Client: My target is the ribosomal silencing factor RsfS: MAITELVLSELRTAASAAADKLATNIVGLDVGERLGITDAFLVCSAPSERQIGAIVDEVERQLKEQHDSSPLRREGRGSGTWVLLDYGHMVVHVQHEEERAVYGLDRLYADVAKVDLQLPAEQ

The starting binder is this nanobody: QVQLQESGGGLVQAGGSLRLSCAASGSINKYFILTWYRQAPGKQREWVATMRGASDLDYASSVEGRFTLSRDNAKNTVYLQMNSLKPEDTAVYYCNLFYLTRHYWGQGTQVTVSS

Backbone model:
Amino acid sequence: MAITELVLSELRTAASAAADKLATNIVGLDVGERLGITDAFLVCSAPSERQIGAIVDEVERQLKEQHDSSPLRREGRGSGTWVLLDYGHMVVHVQHEEERAVYGLDRLYADVAKVDLQLPAEQ
Amino acid sequence: QVQLQESGGGLVQAGGSLRLSCAASGSINKYFILTWYRQAPGKQREWVATMRGASDLDYASSVEGRFTLSRDNAKNTVYLQMNSLKPEDTAVYYCNLFYLTRHYWGQGTQVTVSS
Repeated sequence: MAITELVLSELRTAASAAADKLATNIVGLDVGERLGITDAFLVCSAPSERQIGAIVDEVERQLKEQHDSSPLRREGRGSGTWVLLDYGHMVVHVQHEEERAVYGLDRLYADVAKVDLQLPAEQ
Repeated sequence: QVQLQESGGGLVQAGGSLRLSCAASGSINKYFILTWYRQAPGKQREWVATMRGASDLDYASSVEGRFTLSRDNAKNTVYLQMNSLKPEDTAVYYCNLFYLTRHYWGQGTQVTVSS
């Protein structure tokens, strides 16, 4: 019911990769009990489409290198303002700051637990 | 599988009102985000308003006080009531639903406000 150690490890890898490319407001949401189709969301934001692309590339690279994990589905890569990487057990959202504010996934899921991502204080 | 049907667009004189509808098929729990966008010819798509679940509403400053979101749970339909319409509101209006890790888009409905 709670996210597994394997999912947690992959979330932390994705969060660290996002932080390496200066993503902001990096949040993990334990959504599995509410949604049933995935265990967790990772949500982060950036101020430009170029930086969103860099974050997405780095997340995919580190998950492949460290966990041999690749997305089952990608959305929004062409648009550049919200990229969604669906890994099955987790979904990574990389959003432009304006999209983050409009959609407010954190607010929608305010009733779920936040995941301890163990990010360094200086990102 | 969710499908969206937009309706309610049309031609109206400045100062008038229209009510747009976005109807969703299937059963949808409270973890949804429904967003109205609009796009005028030659311009980028513009955010208009967002409903997060049934009660968390946000509006773009250009429409706040004039546009109102509401929902009819029995019909699985979100409405955008547009009052005090201006020629600048002329656009194709799109609804977007984010639900269960997926985006759904309607095909758009034209709103034309004549002066």

Where do they meet?

Consultant: The site has a hydrophobic center, including target Ile37, Phe41, Trp82, Val91, Val102, Tyr103 and Leu105, bordered by charged Arg34, Arg73, Glu75 and Arg107. All structures here are models, and the binding outcomes are predicted from them rather than measured. Numbering is sequential along each chain, with no antibody scheme. Each mutant is compared with the template, the best design so far.

Client: What does Thr101→Ile/His103→Arg do in CDR3? Thr101 touches target Ile37 and Phe41 and hydrogen-bonds to Arg73; His103 rests against target Trp82 and Tyr103.

Consultant: Predicted affinity increases, and this becomes the template. Ile101 keeps a backbone bond to target Arg73 and reaches Val91, while Arg103 forms a salt bridge with target Glu75. Better hydrophobic fit and charge pairing may both contribute.

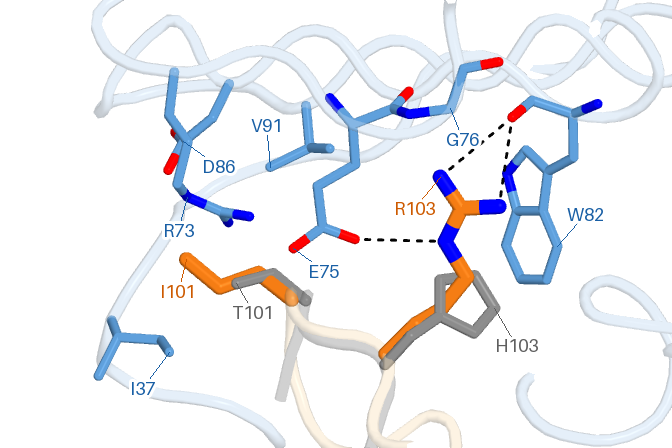
Thr101→Ile/His103→Arg near target Ile37, Glu75, Trp82 and Val91, with old side chains gray, new ones orange and target residues blue. Here and below, any dashes link polar atoms that lie close in one sampled model; the discussion ignores those that don't recur across predictions.

Client: And Phe32→Ala/Asn96→Asp? Phe32 in CDR1 grazes target Leu108, and Asn96 in CDR3 hydrogen-bonds to target Tyr103.

Consultant: The calculation disfavors the pair. Asp96 retains that bond, and Ala32 makes no lasting contact. A charge beside the hydrophobic center may be costly, or alanine may support the loop less well.

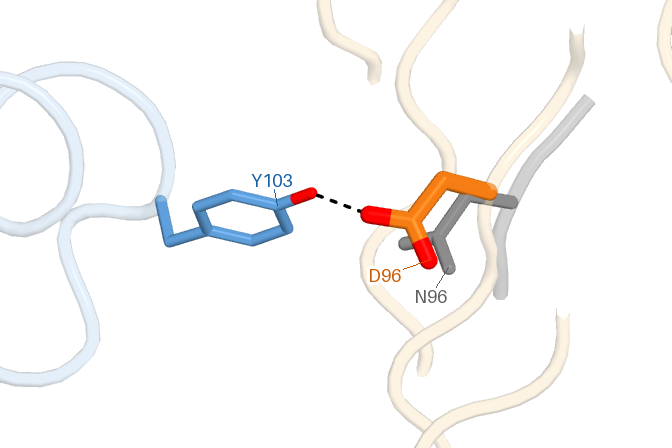
Asn96→Asp beside target Tyr103.

Client: Tyr31 in CDR1 hydrogen-bonds to target Arg34 and Asp111 and touches Tyr109. What about Tyr31→Asp?

Consultant: It is predicted to be beneficial and is carried forward. Asp31 trades those hydrogen bonds for a salt bridge with target Arg34, which probably suits this charged edge of the site.

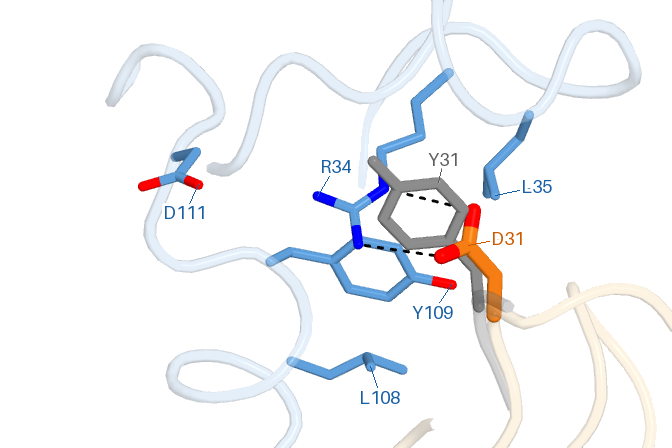
Tyr31→Asp with target Arg34, Tyr109 and Asp111.

Client: How does Phe32→Val/Arg52→Tyr/Leu100→Ile/Arg103→Leu fare? Phe32 skims target Leu108, and Arg52 in CDR2 bonds to the target backbone from Ala101 to Tyr103. Leu100 touches target Ile37, and Arg103 holds target Glu75 and Trp82.

Consultant: Predicted affinity decreases sharply. No reliable pose emerges, so the new contacts are unknown. Losing the polar bonds of both arginines is a plausible cause.

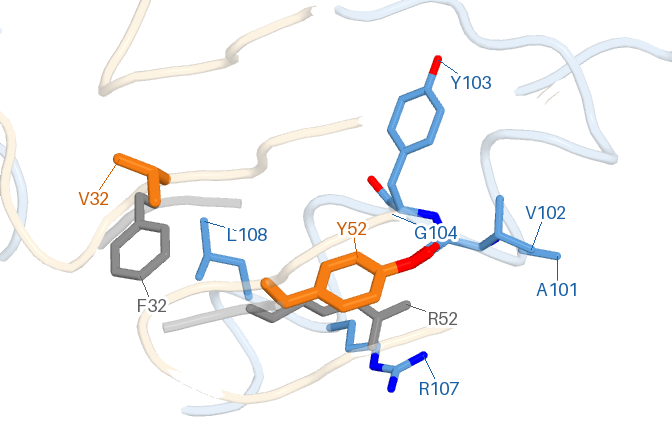
Arg52→Tyr/Phe32→Val near target Val102, Tyr103, Arg107 and Leu108.

Client: What about Arg103→Val alone, at that contact with target Glu75 and Trp82?

Consultant: It is predicted to be deleterious. Val103 still touches target Trp82 and bonds to Glu75 through its own backbone. The salt bridge and side-chain hydrogen bonds disappear, which likely explains the cost.

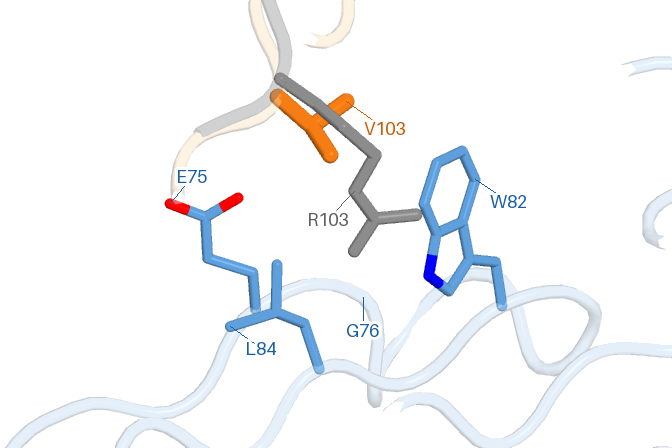
Arg103→Val beside target Glu75 and Trp82.

Client: Take Thr35→Leu/Asp56→Glu/Arg102→Lys/Arg103→Glu. In that order, the old residues meet target Tyr103, Arg107, Arg73 and Glu75.

Consultant: The set is predicted to be neutral, so the template stays. Leu35 adds contact with target Val102, Glu56 keeps the bridge to target Arg107, and Lys102 makes little contact. Glu103 finds a different partner, target Arg77, perhaps offsetting the lost bridge to Glu75.

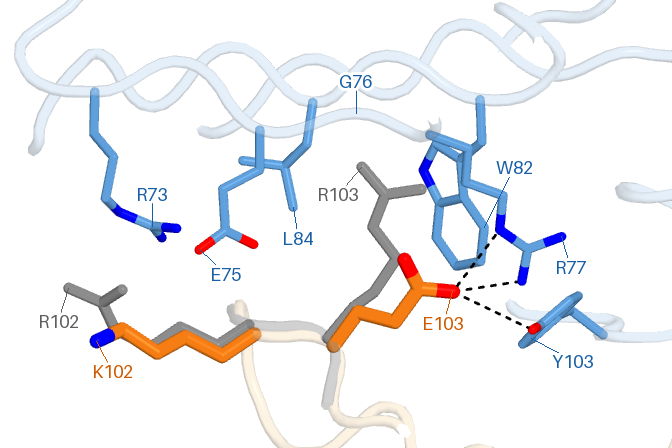
Arg103→Glu/Arg102→Lys among target Arg73, Glu75 and Arg77.

Client: And Phe32→Leu/Thr50→Val/Phe98→Leu/Arg103→Tyr? Phe32 and Arg103 sit as before. Thr50 in CDR2 bonds to the backbone of target Val102, and Phe98 in CDR3 nestles among target Phe41, Trp82, His93 and Leu105.

Consultant: This mutant is disfavored by the calculation. Leu98 touches only target Tyr103 and Leu105, and Val50 loses the hydrogen bond. Binder Tyr103 bonds to target Gln95 but has no salt bridge. Any of these losses could matter.

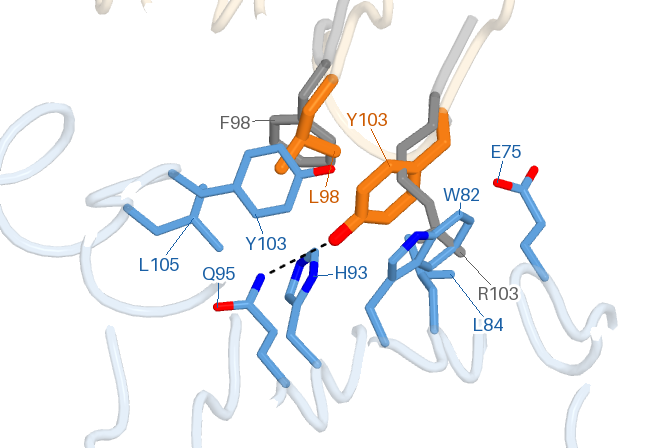
Arg103→Tyr/Phe98→Leu with target Glu75, Trp82, His93 and Leu105.

Client: What happens with Phe32→Met/Thr50→Asn, facing target Leu108 and Val102 respectively?

Consultant: Predicted affinity decreases. Both new residues keep much the same contacts, so the cause is unclear. Binder Thr35 and Asn96 stop packing against target Tyr103, which may reflect a small shift in fit.

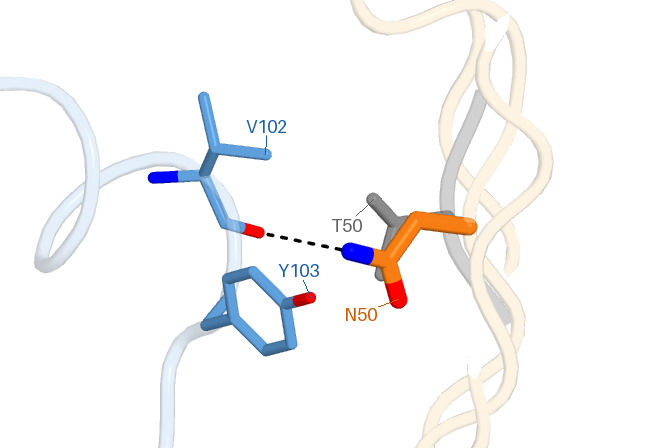
Thr50→Asn near target Val102 and Tyr103.

Client: And Phe32→Arg by itself, where the ring only brushes target Leu108?

Consultant: Predicted affinity is essentially unchanged, and the replacement is not kept. Arg32 makes the same glancing contact, suggesting that this position contributes little directly.

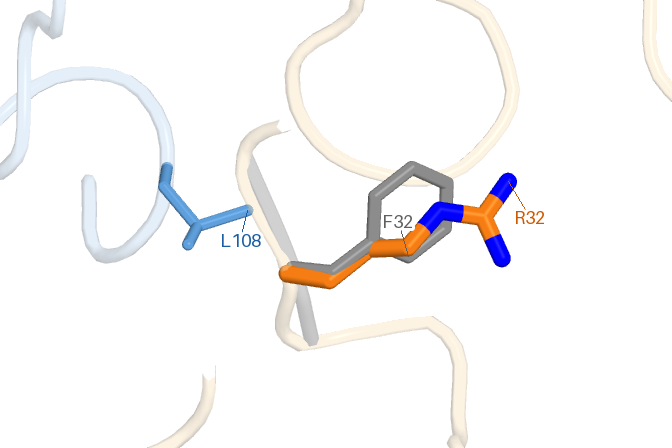
Phe32→Arg beside target Leu108.

Client: Asn29 in CDR1 has no consistent contact with the target. What does Asn29→Thr do?

Consultant: The calculation is indifferent, and the template stands. Thr29 also stays clear of the target, probably explaining the tolerance, though binder Asp31 picks up contact with target Leu35.

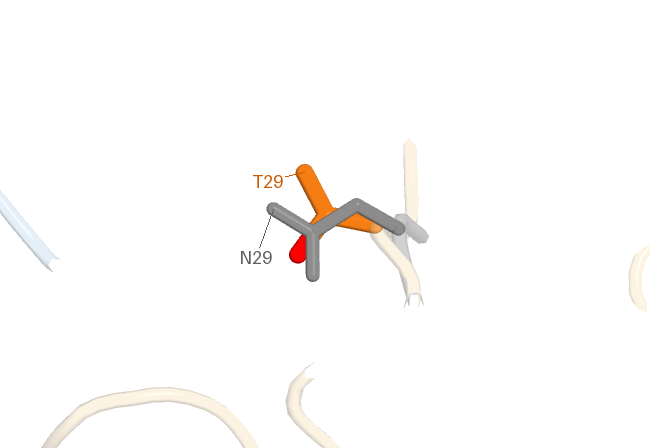
Asn29→Thr, with no target residue near enough to draw.

Client: Consider Asn29→Thr/Phe32→Arg/Ile33→Val/Ala54→Glu. Ile33 in CDR1 lies against target Tyr103, Leu105 and Leu108; the others, including Ala54 in CDR2, touch little or nothing.

Consultant: The calculation favors this combination, and all four enter the template. Val33 touches only target Tyr103, and the other three remain largely uninvolved. Binder Phe98 gains contact with target Tyr103, and Asp31 with target Leu35, but two hydrogen bonds to the target backbone vanish. The contacts offer no clear explanation, and no single replacement can take the credit.

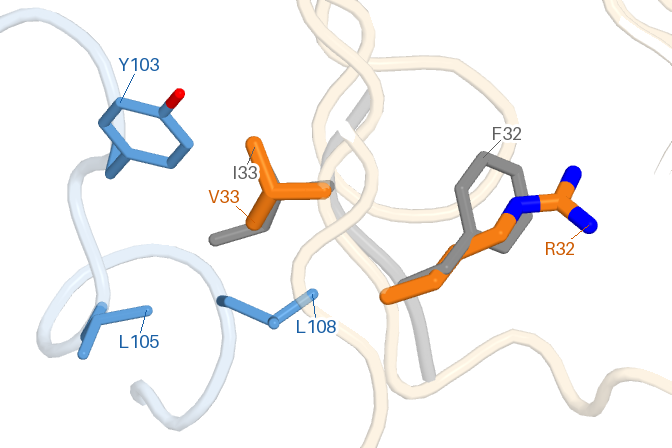
Ile33→Val/Phe32→Arg with target Tyr103, Leu105 and Leu108.

Client: What about Leu100→Tyr/Ile101→Glu? Both old residues touch target Ile37, and Ile101 also meets target Thr38, Phe41 and Val91.

Consultant: The pair is predicted to be strongly deleterious. Tyr100 adds contact with target Leu35, but Glu101 keeps only Ile37 of its packing partners and approaches target Asp86. Putting an acid in a hydrophobic patch near another acid is the likelier problem, although the replacements are not separated.

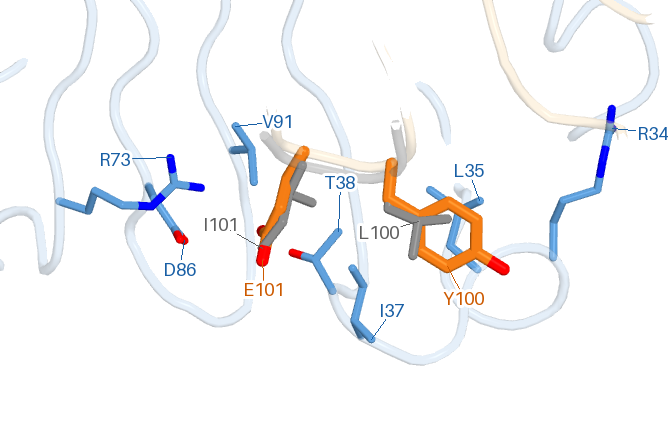
Ile101→Glu/Leu100→Tyr near target Leu35, Ile37, Asp86 and Val91.

Client: Binder Arg102 lies against target Arg73, a like charge. How does Arg102→His compare?

Consultant: It is predicted to be neutral and is not adopted. His102 keeps the contact and adds a hydrogen bond to target Arg73, so the neighboring positive charges apparently cost little.

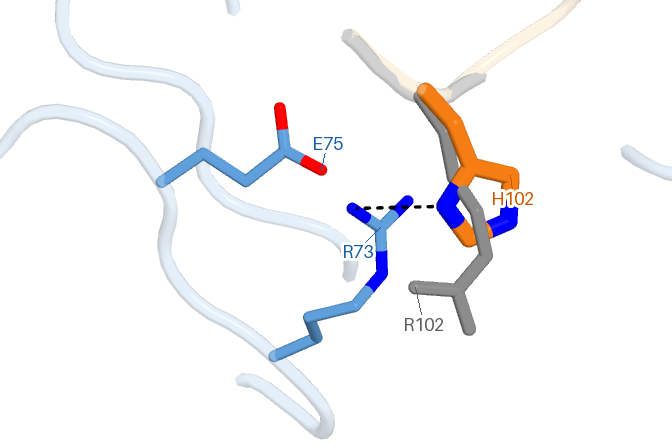
Arg102→His beside target Arg73 and Glu75.

Client: And Thr50→Tyr/Arg102→Thr? In this template Thr50 rests on target Val102, and Arg102 on target Arg73.

Consultant: There is a large decrease in predicted affinity. Tyr50 still touches target Val102, while Thr102 scarcely reaches the target. Binder Thr35 and Asn96 lose their packing against target Tyr103, as with Asn50, so larger side chains at position 50 may disturb that region.

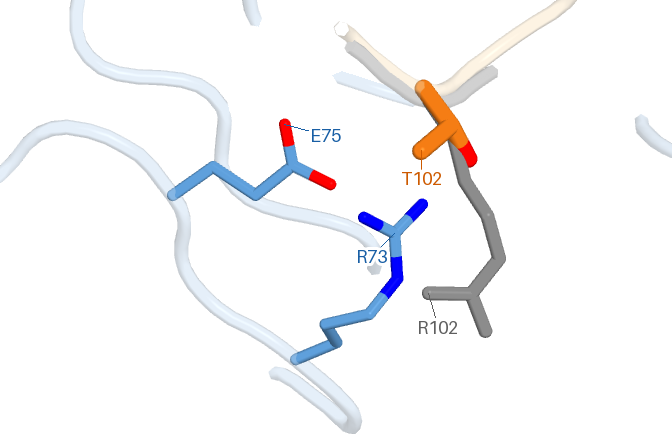
Arg102→Thr with target Arg73 and Glu75.

Client: What about Asp31→Tyr/Arg103→Asn? The old residues form salt bridges with target Arg34 and Glu75.

Consultant: Predicted affinity holds about level, leaving the template in place. Tyr31 hydrogen-bonds to target Arg34 and Asp111, and Asn103 bonds to target Glu75 while touching Trp82. In this setting, hydrogen bonds seem able to stand in for both bridges.

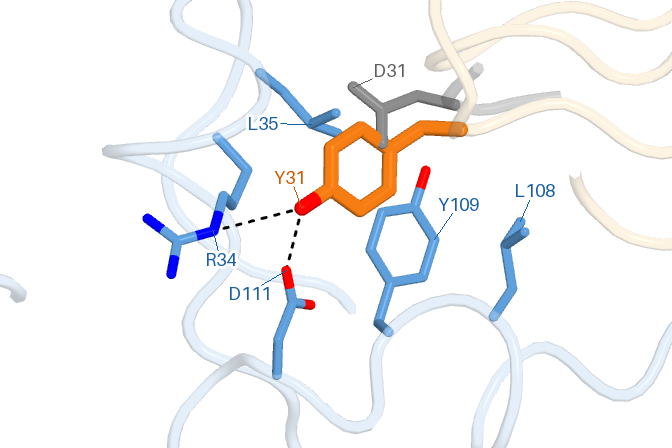
Asp31→Tyr near target Arg34, Tyr109 and Asp111.

Client: How about Arg102→Gln/Arg103→Ile, where the first arginine meets target Arg73 and the second meets Glu75 and Trp82?

Consultant: The calculation strongly disfavors it and gives no dependable pose. Like valine, isoleucine has no polar side chain to offer target Glu75, but that may not account for so large a drop.

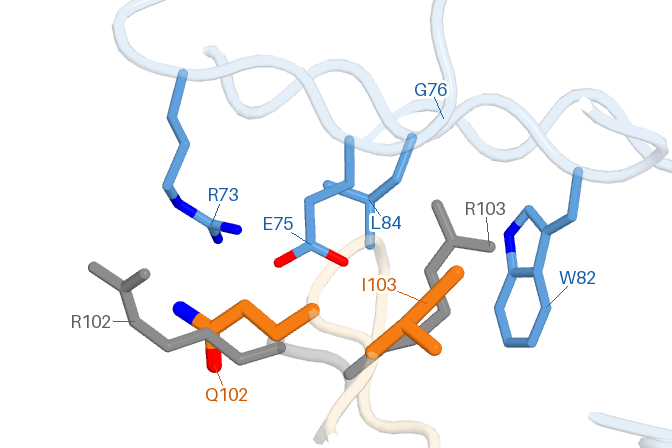
Arg103→Ile/Arg102→Gln laid onto the earlier design's pose, near target Arg73, Glu75 and Trp82.

Client: Asp31→Tyr/Arg32→Phe/Val33→Ile/Arg103→His restores four starting residues. The current ones respectively pair with target Arg34, graze Leu108, touch Tyr103 and pair with Glu75. What follows?

Consultant: Predicted affinity decreases steeply. Tyr31 regains its hydrogen bonds and Ile33 its wider packing, but His103 touches target Trp82 and Tyr103 without engaging Glu75. The contrast with the Tyr31/Asn103 mutant suggests that bonding to target Glu75 matters, though binder positions 32 and 33 also differ.

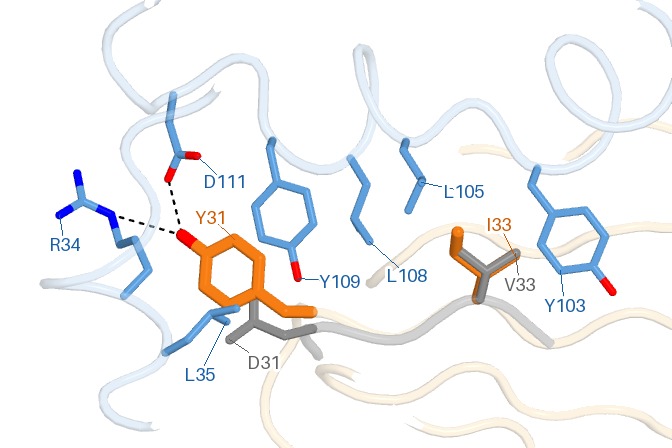
Asp31→Tyr/Val33→Ile among target Arg34, Tyr103, Leu105 and Asp111.

Client: And Gly53→Glu/Asp56→Gln/Phe98→Asn/Arg103→Lys? Gly53 is just within reach of target Leu108, Asp56 pairs with target Arg107, Phe98 sits in the hydrophobic center, and Arg103 pairs with target Glu75.

Consultant: This is predicted to be highly deleterious, with no trustworthy pose to inspect. A small polar residue probably fills the Phe98 pocket poorly, and glutamine at 56 cannot form a salt bridge, but the individual effects are unresolved.

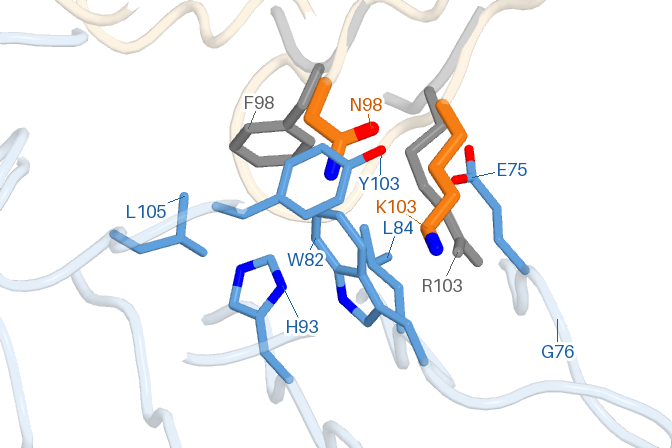
Phe98→Asn/Arg103→Lys laid onto the earlier design's pose, near target Glu75, Trp82, His93 and Leu105.

Client: What does Asp56→Tyr/Arg103→Val do, at the salt bridges to target Arg107 and Glu75?

Consultant: It is heavily disfavored by the calculation. Tyr56 bonds to the backbone of target Arg107 and touches Asp111, while Val103 lies against target Arg77 and Tyr103. Both bridges are gone, and the second loss may compound the cost seen with Val103 alone.

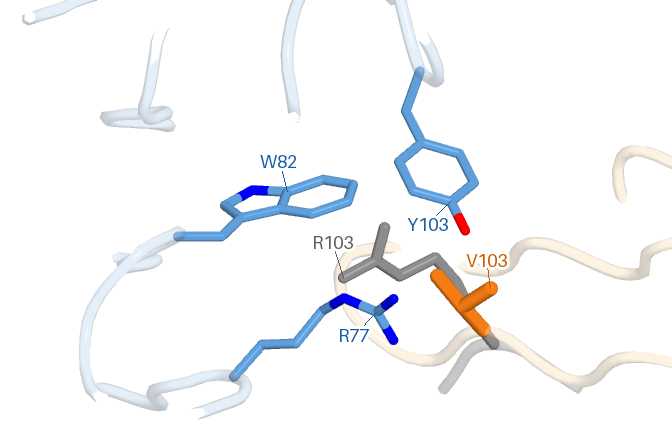
Arg103→Val near target Arg77, Trp82 and Tyr103, with the old binder laid onto the new pose.

Client: Which design comes out best overall?

Consultant: The one carrying Asn29→Thr/Tyr31→Asp/Phe32→Arg/Ile33→Val/Ala54→Glu/Thr101→Ile/His103→Arg. Its predicted affinity is far above that of the starting nanobody, and its interface is modeled with confidence. Its sequence is: QVQLQESGGGLVQAGGSLRLSCAASGSITKDRVLTWYRQAPGKQREWVATMRGESDLDYASSVEGRFTLSRDNAKNTVYLQMNSLKPEDTAVYYCNLFYLIRRYWGQGTQVTVSS

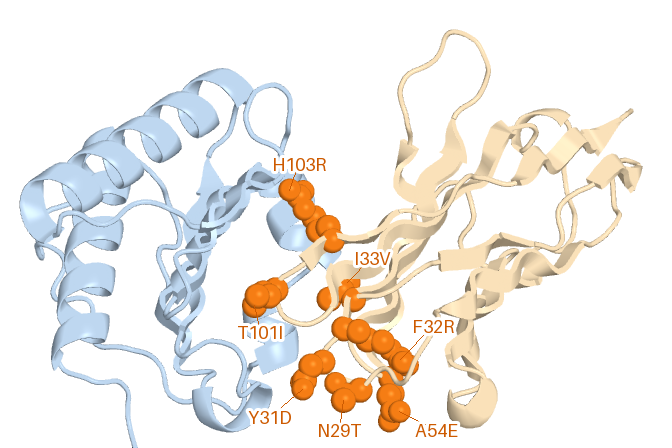
The final complex, with the target pale blue, the binder pale orange and side chains that differ from the start as orange spheres.

Client: So what does this target want from a binder?

Consultant: The predictions favor a hydrophobic core in CDR3: aromatic Phe98 among target Phe41, Trp82, His93 and Leu105, with aliphatic Leu100 and Ile101 over the patch around target Ile37. Binder Val33, Thr35, Tyr37 and Asn96 surround target Tyr103, while Trp47 and a compact Thr50 cover target Val102.

Around that core they favor complementary charges: Asp31 for target Arg34, an acid at 56 for target Arg107, and Arg103 for target Glu75, with binder Arg52 bonding to the target backbone. Asn or Glu at binder 103 is tolerated in combinations where each finds a polar partner. Binder positions 29, 32 and 102 each accept a single replacement with little predicted effect.

The predictions argue against hydrophobic residues at binder 103. On the weaker evidence of combined replacements, they also disfavor acids at 96 or 101, a smaller side chain at 98, a larger one at 50, and removing the charge at 52 or 56.